Biochemist: The target is a CENP-V/GFA domain-containing protein, possibly just one domain of it, and the design is a 90-residue minibinder.

Target sequence: MPLIASCHCGATKIQAPVPTSATECNCTYCARTGAVWAYYKPGEMQMLSQEGEATYSASEAGNLHHFCGRCGMQTWGESPDWASVYNVDGTPKPGFEAGSFPSARIHALNLRLVDDLDWSAIAVEKVDGRNSW

Starting binder: GKKLKIILNGEGLDDETKKESNRFLLNVYKIFPTMQEAVLEGENVVLVVNGERFEVNLDYDSPEERLKALRKFKKKVMRKLRKKYPYKFQ

Predicted starting complex, target first:
């Protein structure tokens, strides 16, 4: 059965497959939200409702944070899918030039918004986004 | 400058130094996609972010010394960029 994530007031509801892994990042934005992210390709999440949804972007990097404009809950994010263009070592994948900007996007769902989630079934990786360079 | 200059050519460097340099340059590009230069060429690492130039030459005798120099450089660059552009670091 897919999961349902909901903001506190119910205006935003998102359906997605149950994940087996997730990421908890300590970067300044993520630390302030307390979010735990499960990642999905476009089309894997379904927006059941998005009434009053708002967005926040801190830069031109194409990272977009969605939150419920009614109750303020951080719901999901979207960003360039950097792994679609670059290898782990930072070099471009075959077919891409150095400096290519990803056209593919990746989505992140805040699992804190899922009631009765079985956290023991999810491998949560803590990522040091502040100091991993 | 509106054109990004990217060169990822670490010829003469050990693999670990090349990989860490490439990853660092890409990580900065992810944060500052409007940067002007992200260059690894020979032993030179150069970044130009919003007109500000950062540069290190990794001409050291050993991979350990090169990595130490690179890591000191990365720390210096990131400290300055975080101070100037706190909102860009998420």
């Amino acid at each position: 059965m897919p999961l349902i994530a909901s903001c506190h007031c119910g205006a935003t509801k998102i359906q997605a497959p149950v994940p087996t892994s997730a990421t908890e990042c300590n970067c300044t934005y993520c630390a302030r939200t307390g979010a735990v992210w499960a990642y999905y390709k476009p089309g894997e999440m379904q927006m059941l409702s998005q009434e009053g949804e708002a967005t926040y972007s801190a830069s031109e990097a194409g990272n977009l944070h969605h939150f419920c404009g009614r109750c303020g809950m951080q719901t999901w994010g979207e960003s360039p899918d950097w792994a679609s263009v670059y290898n782990v070592d930072g070099t471009p994948k075959p077919g891409f030039e150095a400096g290519s900007f990803p056209s593919a996007r990746i989505h992140a769902l805040n699992l804190r918004l899922v009631d009765d989630l079985d956290w023991s079934a999810i491998a949560v990786e803590k990522v040091d986004g502040r100091n991993s360079w | 400058g509106k054109k990004l200059k990217i060169i990822l050519n670490g010829e003469g460097l050990d693999d670990e130094t090349k990989k860490e340099s490439n990853r660092f340059l890409l990580n900065v590009y992810k944060i500052f996609p409007t940067m002007q230069e992200a260059v690894l060429e020979g032993e030179n690492v150069v970044l130009v972010v919003n007109g500000e130039r950062f540069e290190v030459n990794l001409d050291y005798d050993s991979p350990e010394e090169r990595l130490k120099a690179l890591r000191k450089f990365k720390k210096k660059v990131m400290r300055k960029l975080r101070k100037k552009y706190p909102y860009k670091f998420q």

What does the site look like?

Structural biologist: It is mostly loops. The target offers the aromatic rings of W82, Y86, F101 and W133, the small residues G90, A98 and G99, and the acidic E60 and D89. Every effect I describe rests on how a prediction model rates the interface, so structures and outcomes alike are computed, not measured.

Biochemist: What does L8->M do in the binder's first strand?

Structural biologist: Predicted affinity is about the same, so L8 stays. Leucine rests against target A98, whereas the more flexible methionine lies against target G90, and binder P33 picks up target E60. The new contacts seem a roughly even trade for the old one.

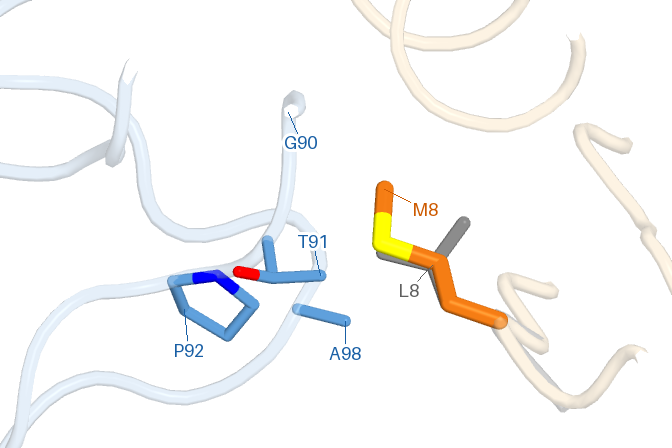
The L8->M swap near target G90, T91, P92 and A98, with the old side chain gray, the new one orange and target residues blue. In every panel, a dashed line is a polar contact in that particular model; the text counts only contacts that most of the models share.

Biochemist: How about L4->F together with K30->L?

Structural biologist: Predicted affinity falls sharply, and neither swap is kept. Beforehand, loop residue L4 only grazes target G99, while K30 in the first helix lies against target W82. The variant cannot be placed reliably on the target, and this pair alone doesn't show which swap is responsible.

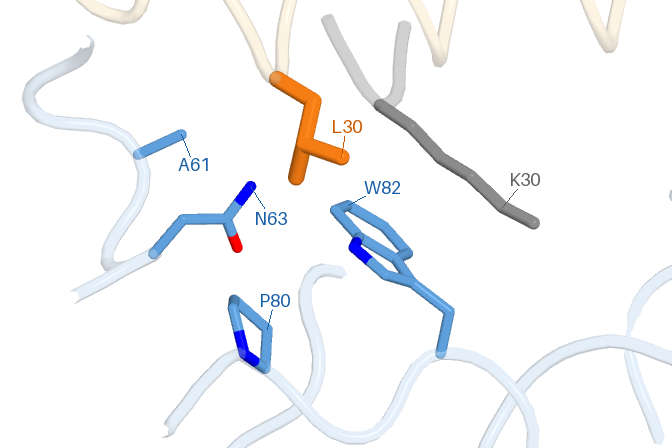
The K30->L swap with target A61, N63, P80 and W82.

Biochemist: And L8->V with P33->I?

Structural biologist: That is expected to hurt badly, so we stay with the starting design. There, L8 touches target A98, and P33, in a loop, sits against target A61 and F101. Valine has less reach and isoleucine lacks proline's backbone constraint, but without a trustworthy pose either explanation is a guess.

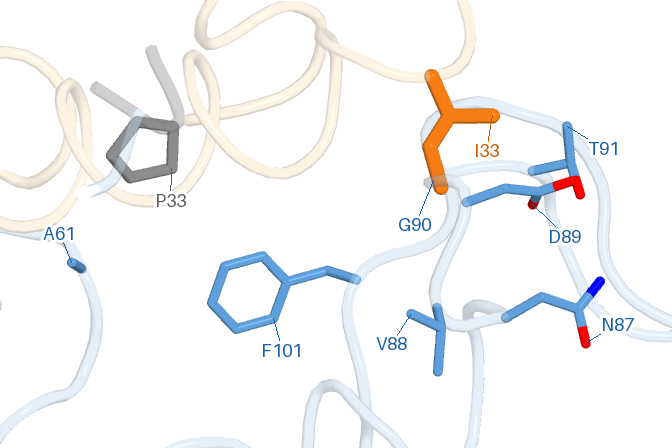
The P33->I swap, laid onto the earlier design's pose, with target residues including A61 and F101.

Biochemist: What happens with Y29->M in the binder's first helix?

Structural biologist: Predicted affinity drops steeply, and the tyrosine stays. It packs against target W82 and G99 and hydrogen-bonds to the G99 backbone. Methionine has neither ring nor hydroxyl, and the variant has no convincing placement. I infer that the aromatic packing, the hydrogen bond or both help seat this helix.

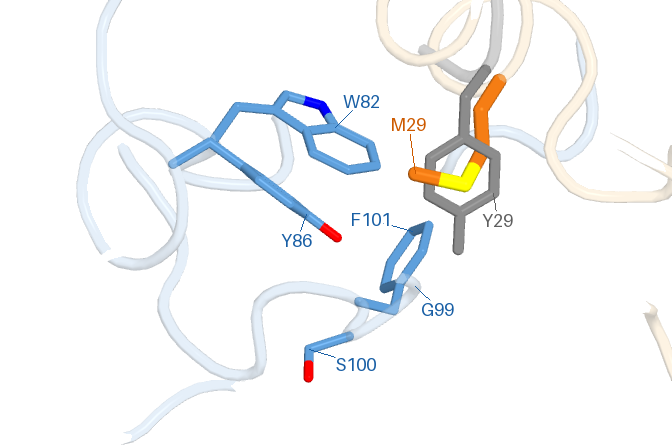
The Y29->M swap among target W82, Y86, G99, S100 and F101.

Biochemist: What about M78->K with K88->R?

Structural biologist: The pair is expected to help, and this becomes the best design so far. In the second helix, M78 only packs against target W133. Lysine keeps that contact and adds hydrogen bonds to the target backbone at N131 and W133. In the binder's terminal loop, R88 preserves the salt bridge to target E60 and also reaches target S59. Both swaps add plausible interactions, so I can't divide the credit.

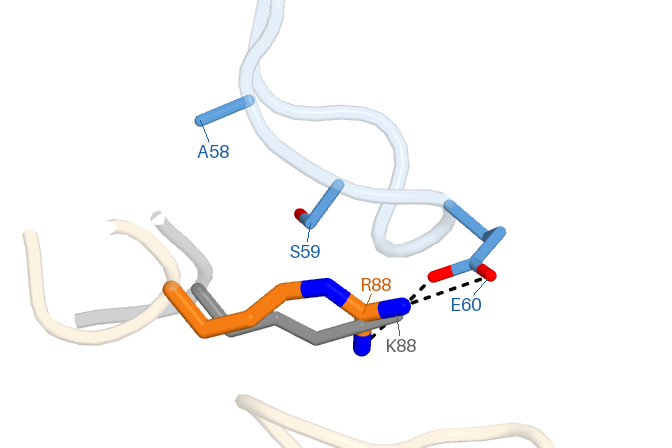
The K88->R swap beside target A58, S59 and E60.

Biochemist: How does I6->V fare in the first strand?

Structural biologist: Predicted affinity rises, and the swap is carried forward. Isoleucine touches target A98 and G99, while the smaller valine touches only A98. Both are branched residues that suit a strand, and the contacts don't explain the gain.

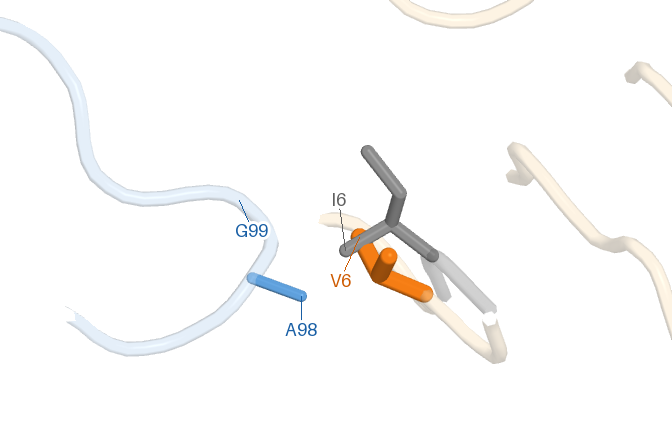
The I6->V swap beside target A98 and G99.

Biochemist: And R23->K combined with F89->Y?

Structural biologist: Little change is expected, so neither is adopted. In the first helix, R23 touches target V88 and D89; lysine keeps the positive charge and the D89 contact. In this design, binder loop residue F89 only brushes target T28 and Y29. Tyrosine likewise skims target C27, T28, A58, S59 and N63, apparently finding no firm partner for its hydroxyl.

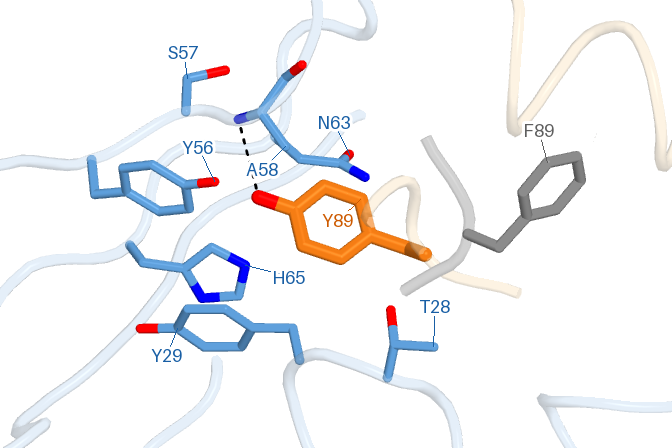
The F89->Y swap with target residues including T28, Y29, A58 and N63.

Biochemist: What does N22->Y do in the first helix?

Structural biologist: It is expected to hurt, so N22 remains. Asparagine sits against target G90, and tyrosine reaches both G90 and T91. The bulky ring may fit poorly against that target loop despite touching more of it.

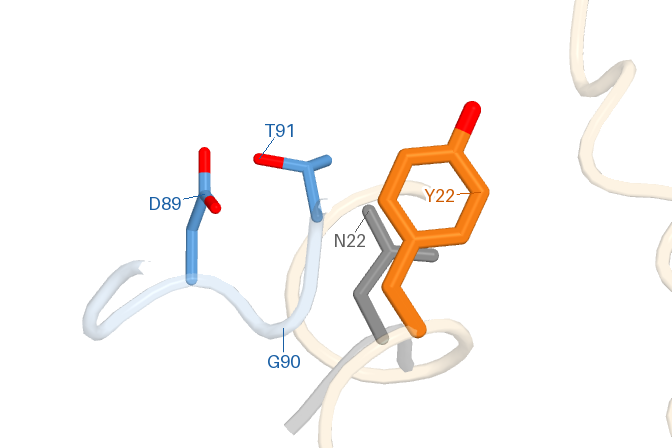
The N22->Y swap near target D89, G90 and T91.

Biochemist: What does V6->Y do in the first strand?

Structural biologist: Predicted affinity rises substantially, making this the best design so far. Valine contacts only target A98, while tyrosine spans A98 and G99. A flat ring may lie well over the backbone that these small residues leave exposed. Isoleucine also touches both yet does worse than valine, so shape is a likelier explanation than reach alone.

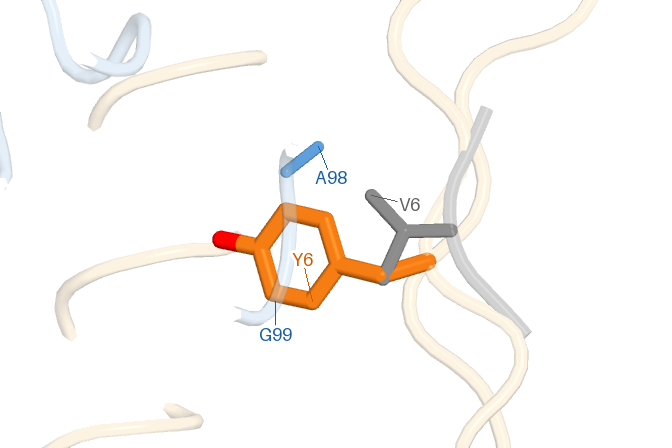
The V6->Y swap beside target A98 and G99.

Biochemist: How about R23->K by itself?

Structural biologist: Predicted affinity holds steady, and R23 stays. Here arginine touches target D89, while lysine touches target V88 as well. Either long, positive side chain seems acceptable beside that aspartate.

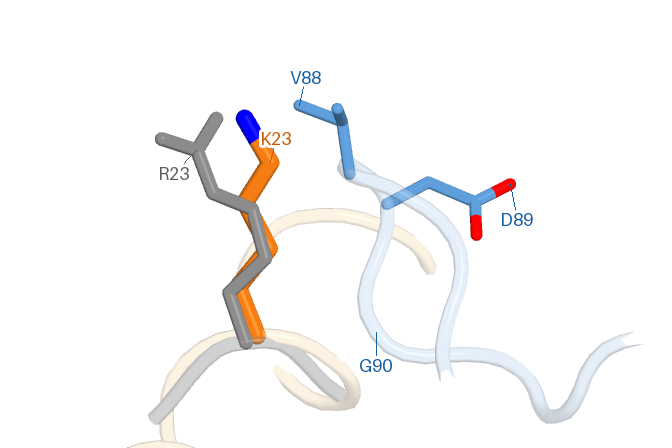
The R23->K swap near target V88, D89 and G90.

Biochemist: And K30->L by itself?

Structural biologist: There is a large fall in predicted affinity, so it is dropped. Leucine still touches target W82, as lysine does, but other contacts shift. Binder N22 loses target G90, R23 loses target D89, and L8 moves from target A98 to T91. Binder Y6 gains target Y86 and a hydrogen bond to the target G90 backbone. Perhaps the shorter, branched side chain sits differently on the tryptophan and displaces the helix.

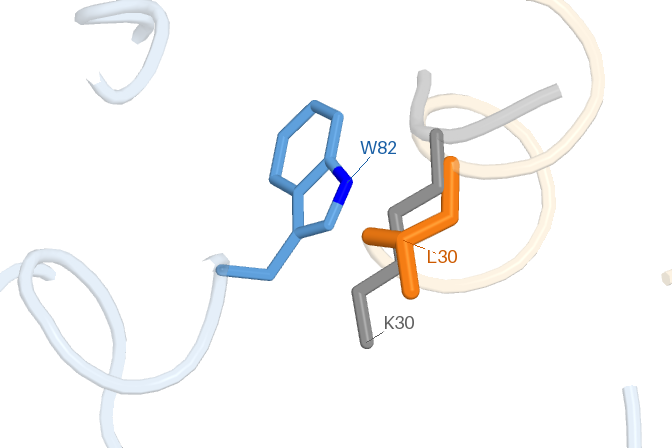
The K30->L swap beside target W82.

Biochemist: What about R82->Q in the binder's second helix?

Structural biologist: It is predicted to be roughly neutral and isn't kept. Arginine packs against target W133 and hydrogen-bonds to the backbone of target R130. Glutamine retains only the packing, which suggests that this bond contributes little.

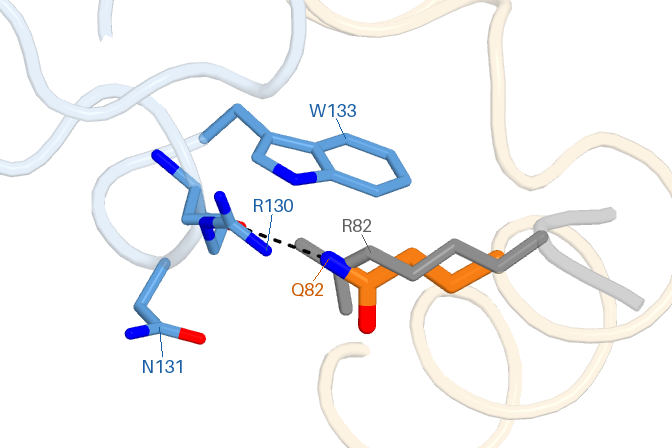
The R82->Q swap with target R130, N131 and W133.

Biochemist: How does K30->M fare?

Structural biologist: Predicted affinity hardly moves, so K30 stays. Methionine lies against target W82 just as lysine does, so the positive charge appears dispensable. Both are long and unbranched, unlike leucine, which supports the idea that shape matters against this ring.

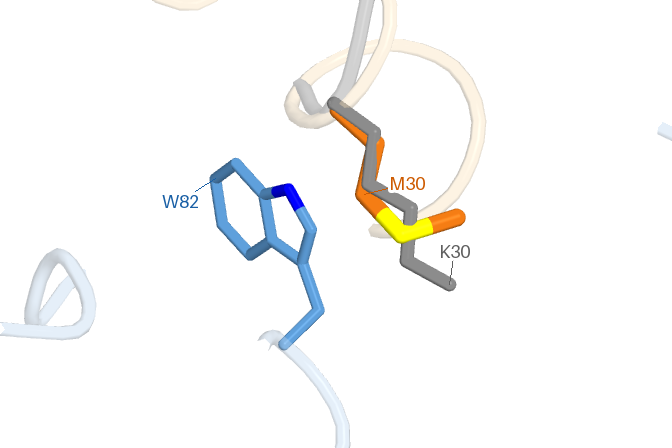
The K30->M swap beside target W82.

Biochemist: And N27->A in the first helix?

Structural biologist: No real difference is expected, and the design keeps N27. Both residues contact target W133, so the asparagine's amide seems to add little.

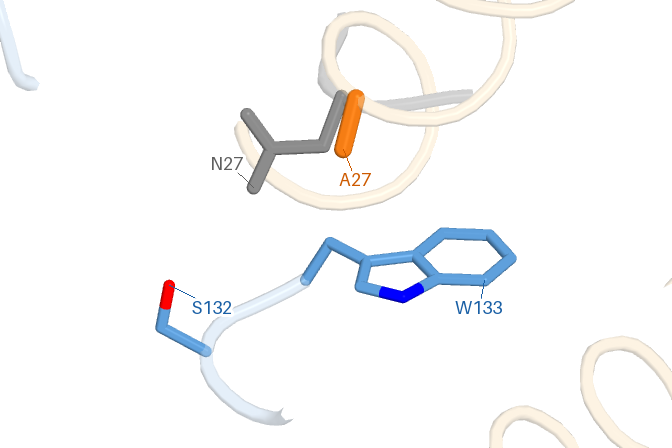
The N27->A swap near target S132 and W133.

Biochemist: What happens with L26->A plus F89->D?

Structural biologist: Predicted affinity falls, and both are set aside. L26, in the first helix, nestles against target W82, Y86 and G90, whereas alanine scarcely reaches G90. At binder position 89, aspartate gives up phenylalanine's contact with target W133 but keeps the backbone hydrogen bond to target T28, adds further bonds to it and packs against target C27 and T28.

Elsewhere, binder Y6 gains target Y86 and a bond to the target G90 backbone, and L8 trades target A98 for T91. Binder N22 and Y29 lose their packing against target G90 and G99, respectively. Lost hydrophobic packing may outweigh the new polar contacts, though neither swap is isolated.

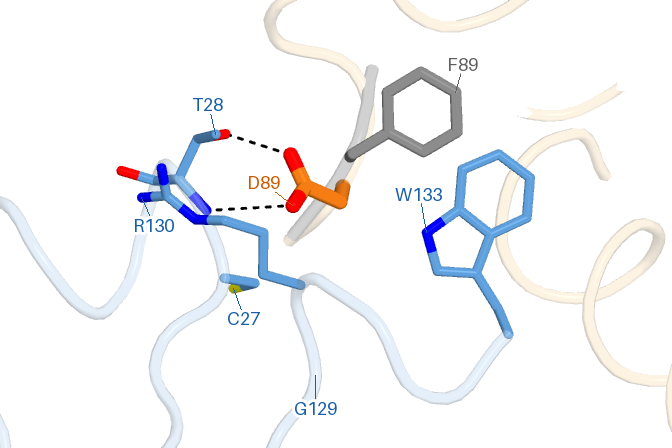
The F89->D swap with target C27, T28, G129, R130 and W133.

Biochemist: What about K30->L with K74->W?

Structural biologist: That is expected to hurt greatly, and it isn't carried forward. Beforehand, K30 rests on target W82, and K74 in the second helix makes only glancing contact with target W133. The variant has no dependable pose. K30->L alone already brings a large predicted loss, and the added tryptophan doesn't rescue it.

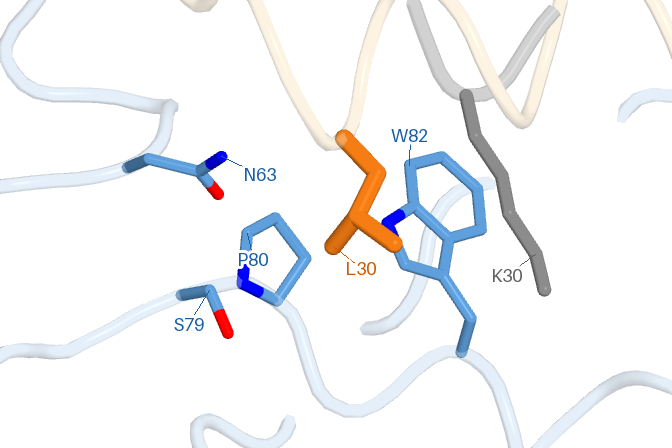
The K30->L swap with target N63, S79, P80 and W82.

Biochemist: And Y6->V with K78->I?

Structural biologist: Predicted affinity falls a long way, so Y6 and K78 remain. Valine keeps target A98 but loses G99. Isoleucine still touches target W133, but its side chain cannot hydrogen-bond to the target backbone at N131 and W133. Binder V28 and R82 also lose their packing on W133, although binder K74 gains packing and a hydrogen bond there, and N27 bonds to the backbone of target S132. Undoing the favorable V6->Y swap probably accounts for some of the fall, and the share due to K78->I is unknown.

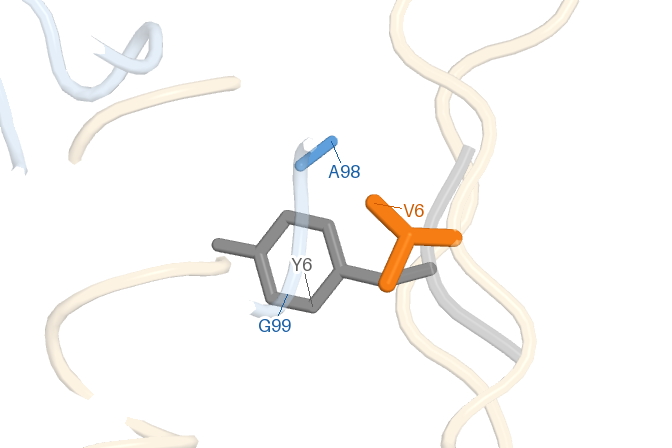
The Y6->V swap beside target A98 and G99.

Biochemist: Which design comes out best overall?

Structural biologist: The one carrying I6->Y, M78->K and K88->R. Its predicted affinity is far above that of the starting binder, and its interface is modelled with confidence.

Final binder: GKKLKYILNGEGLDDETKKESNRFLLNVYKIFPTMQEAVLEGENVVLVVNGERFEVNLDYDSPEERLKALRKFKKKVKRKLRKKYPYRFQ

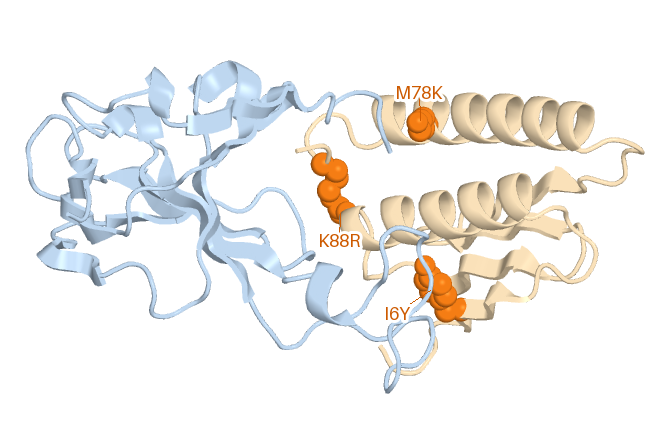
The whole final complex, with the target pale blue, the binder pale orange and the side chains that differ from the start as orange spheres.

Biochemist: So what does this target want from a binder?

Structural biologist: The predictions favor tyrosine at binder position 6, over target A98 and G99, and at position 29, where it packs against target W82 and bonds to the G99 backbone. Position 30 suits a long, unbranched lysine or methionine against target W82. With less certainty, because the evidence comes from paired swaps, they favor L26 against target W82 and Y86, K78 bonding to the target backbone at N131 and W133, and R88 beside target S59 and E60.

The binder tolerates methionine at 8, lysine at 23, alanine at 27 and glutamine at 82. The predictions argue against leucine at 30, methionine at 29 and tyrosine at 22. Hydrophobic side chains appear to help only where their shape suits the target, and an extra contact alone is no assurance of higher predicted affinity.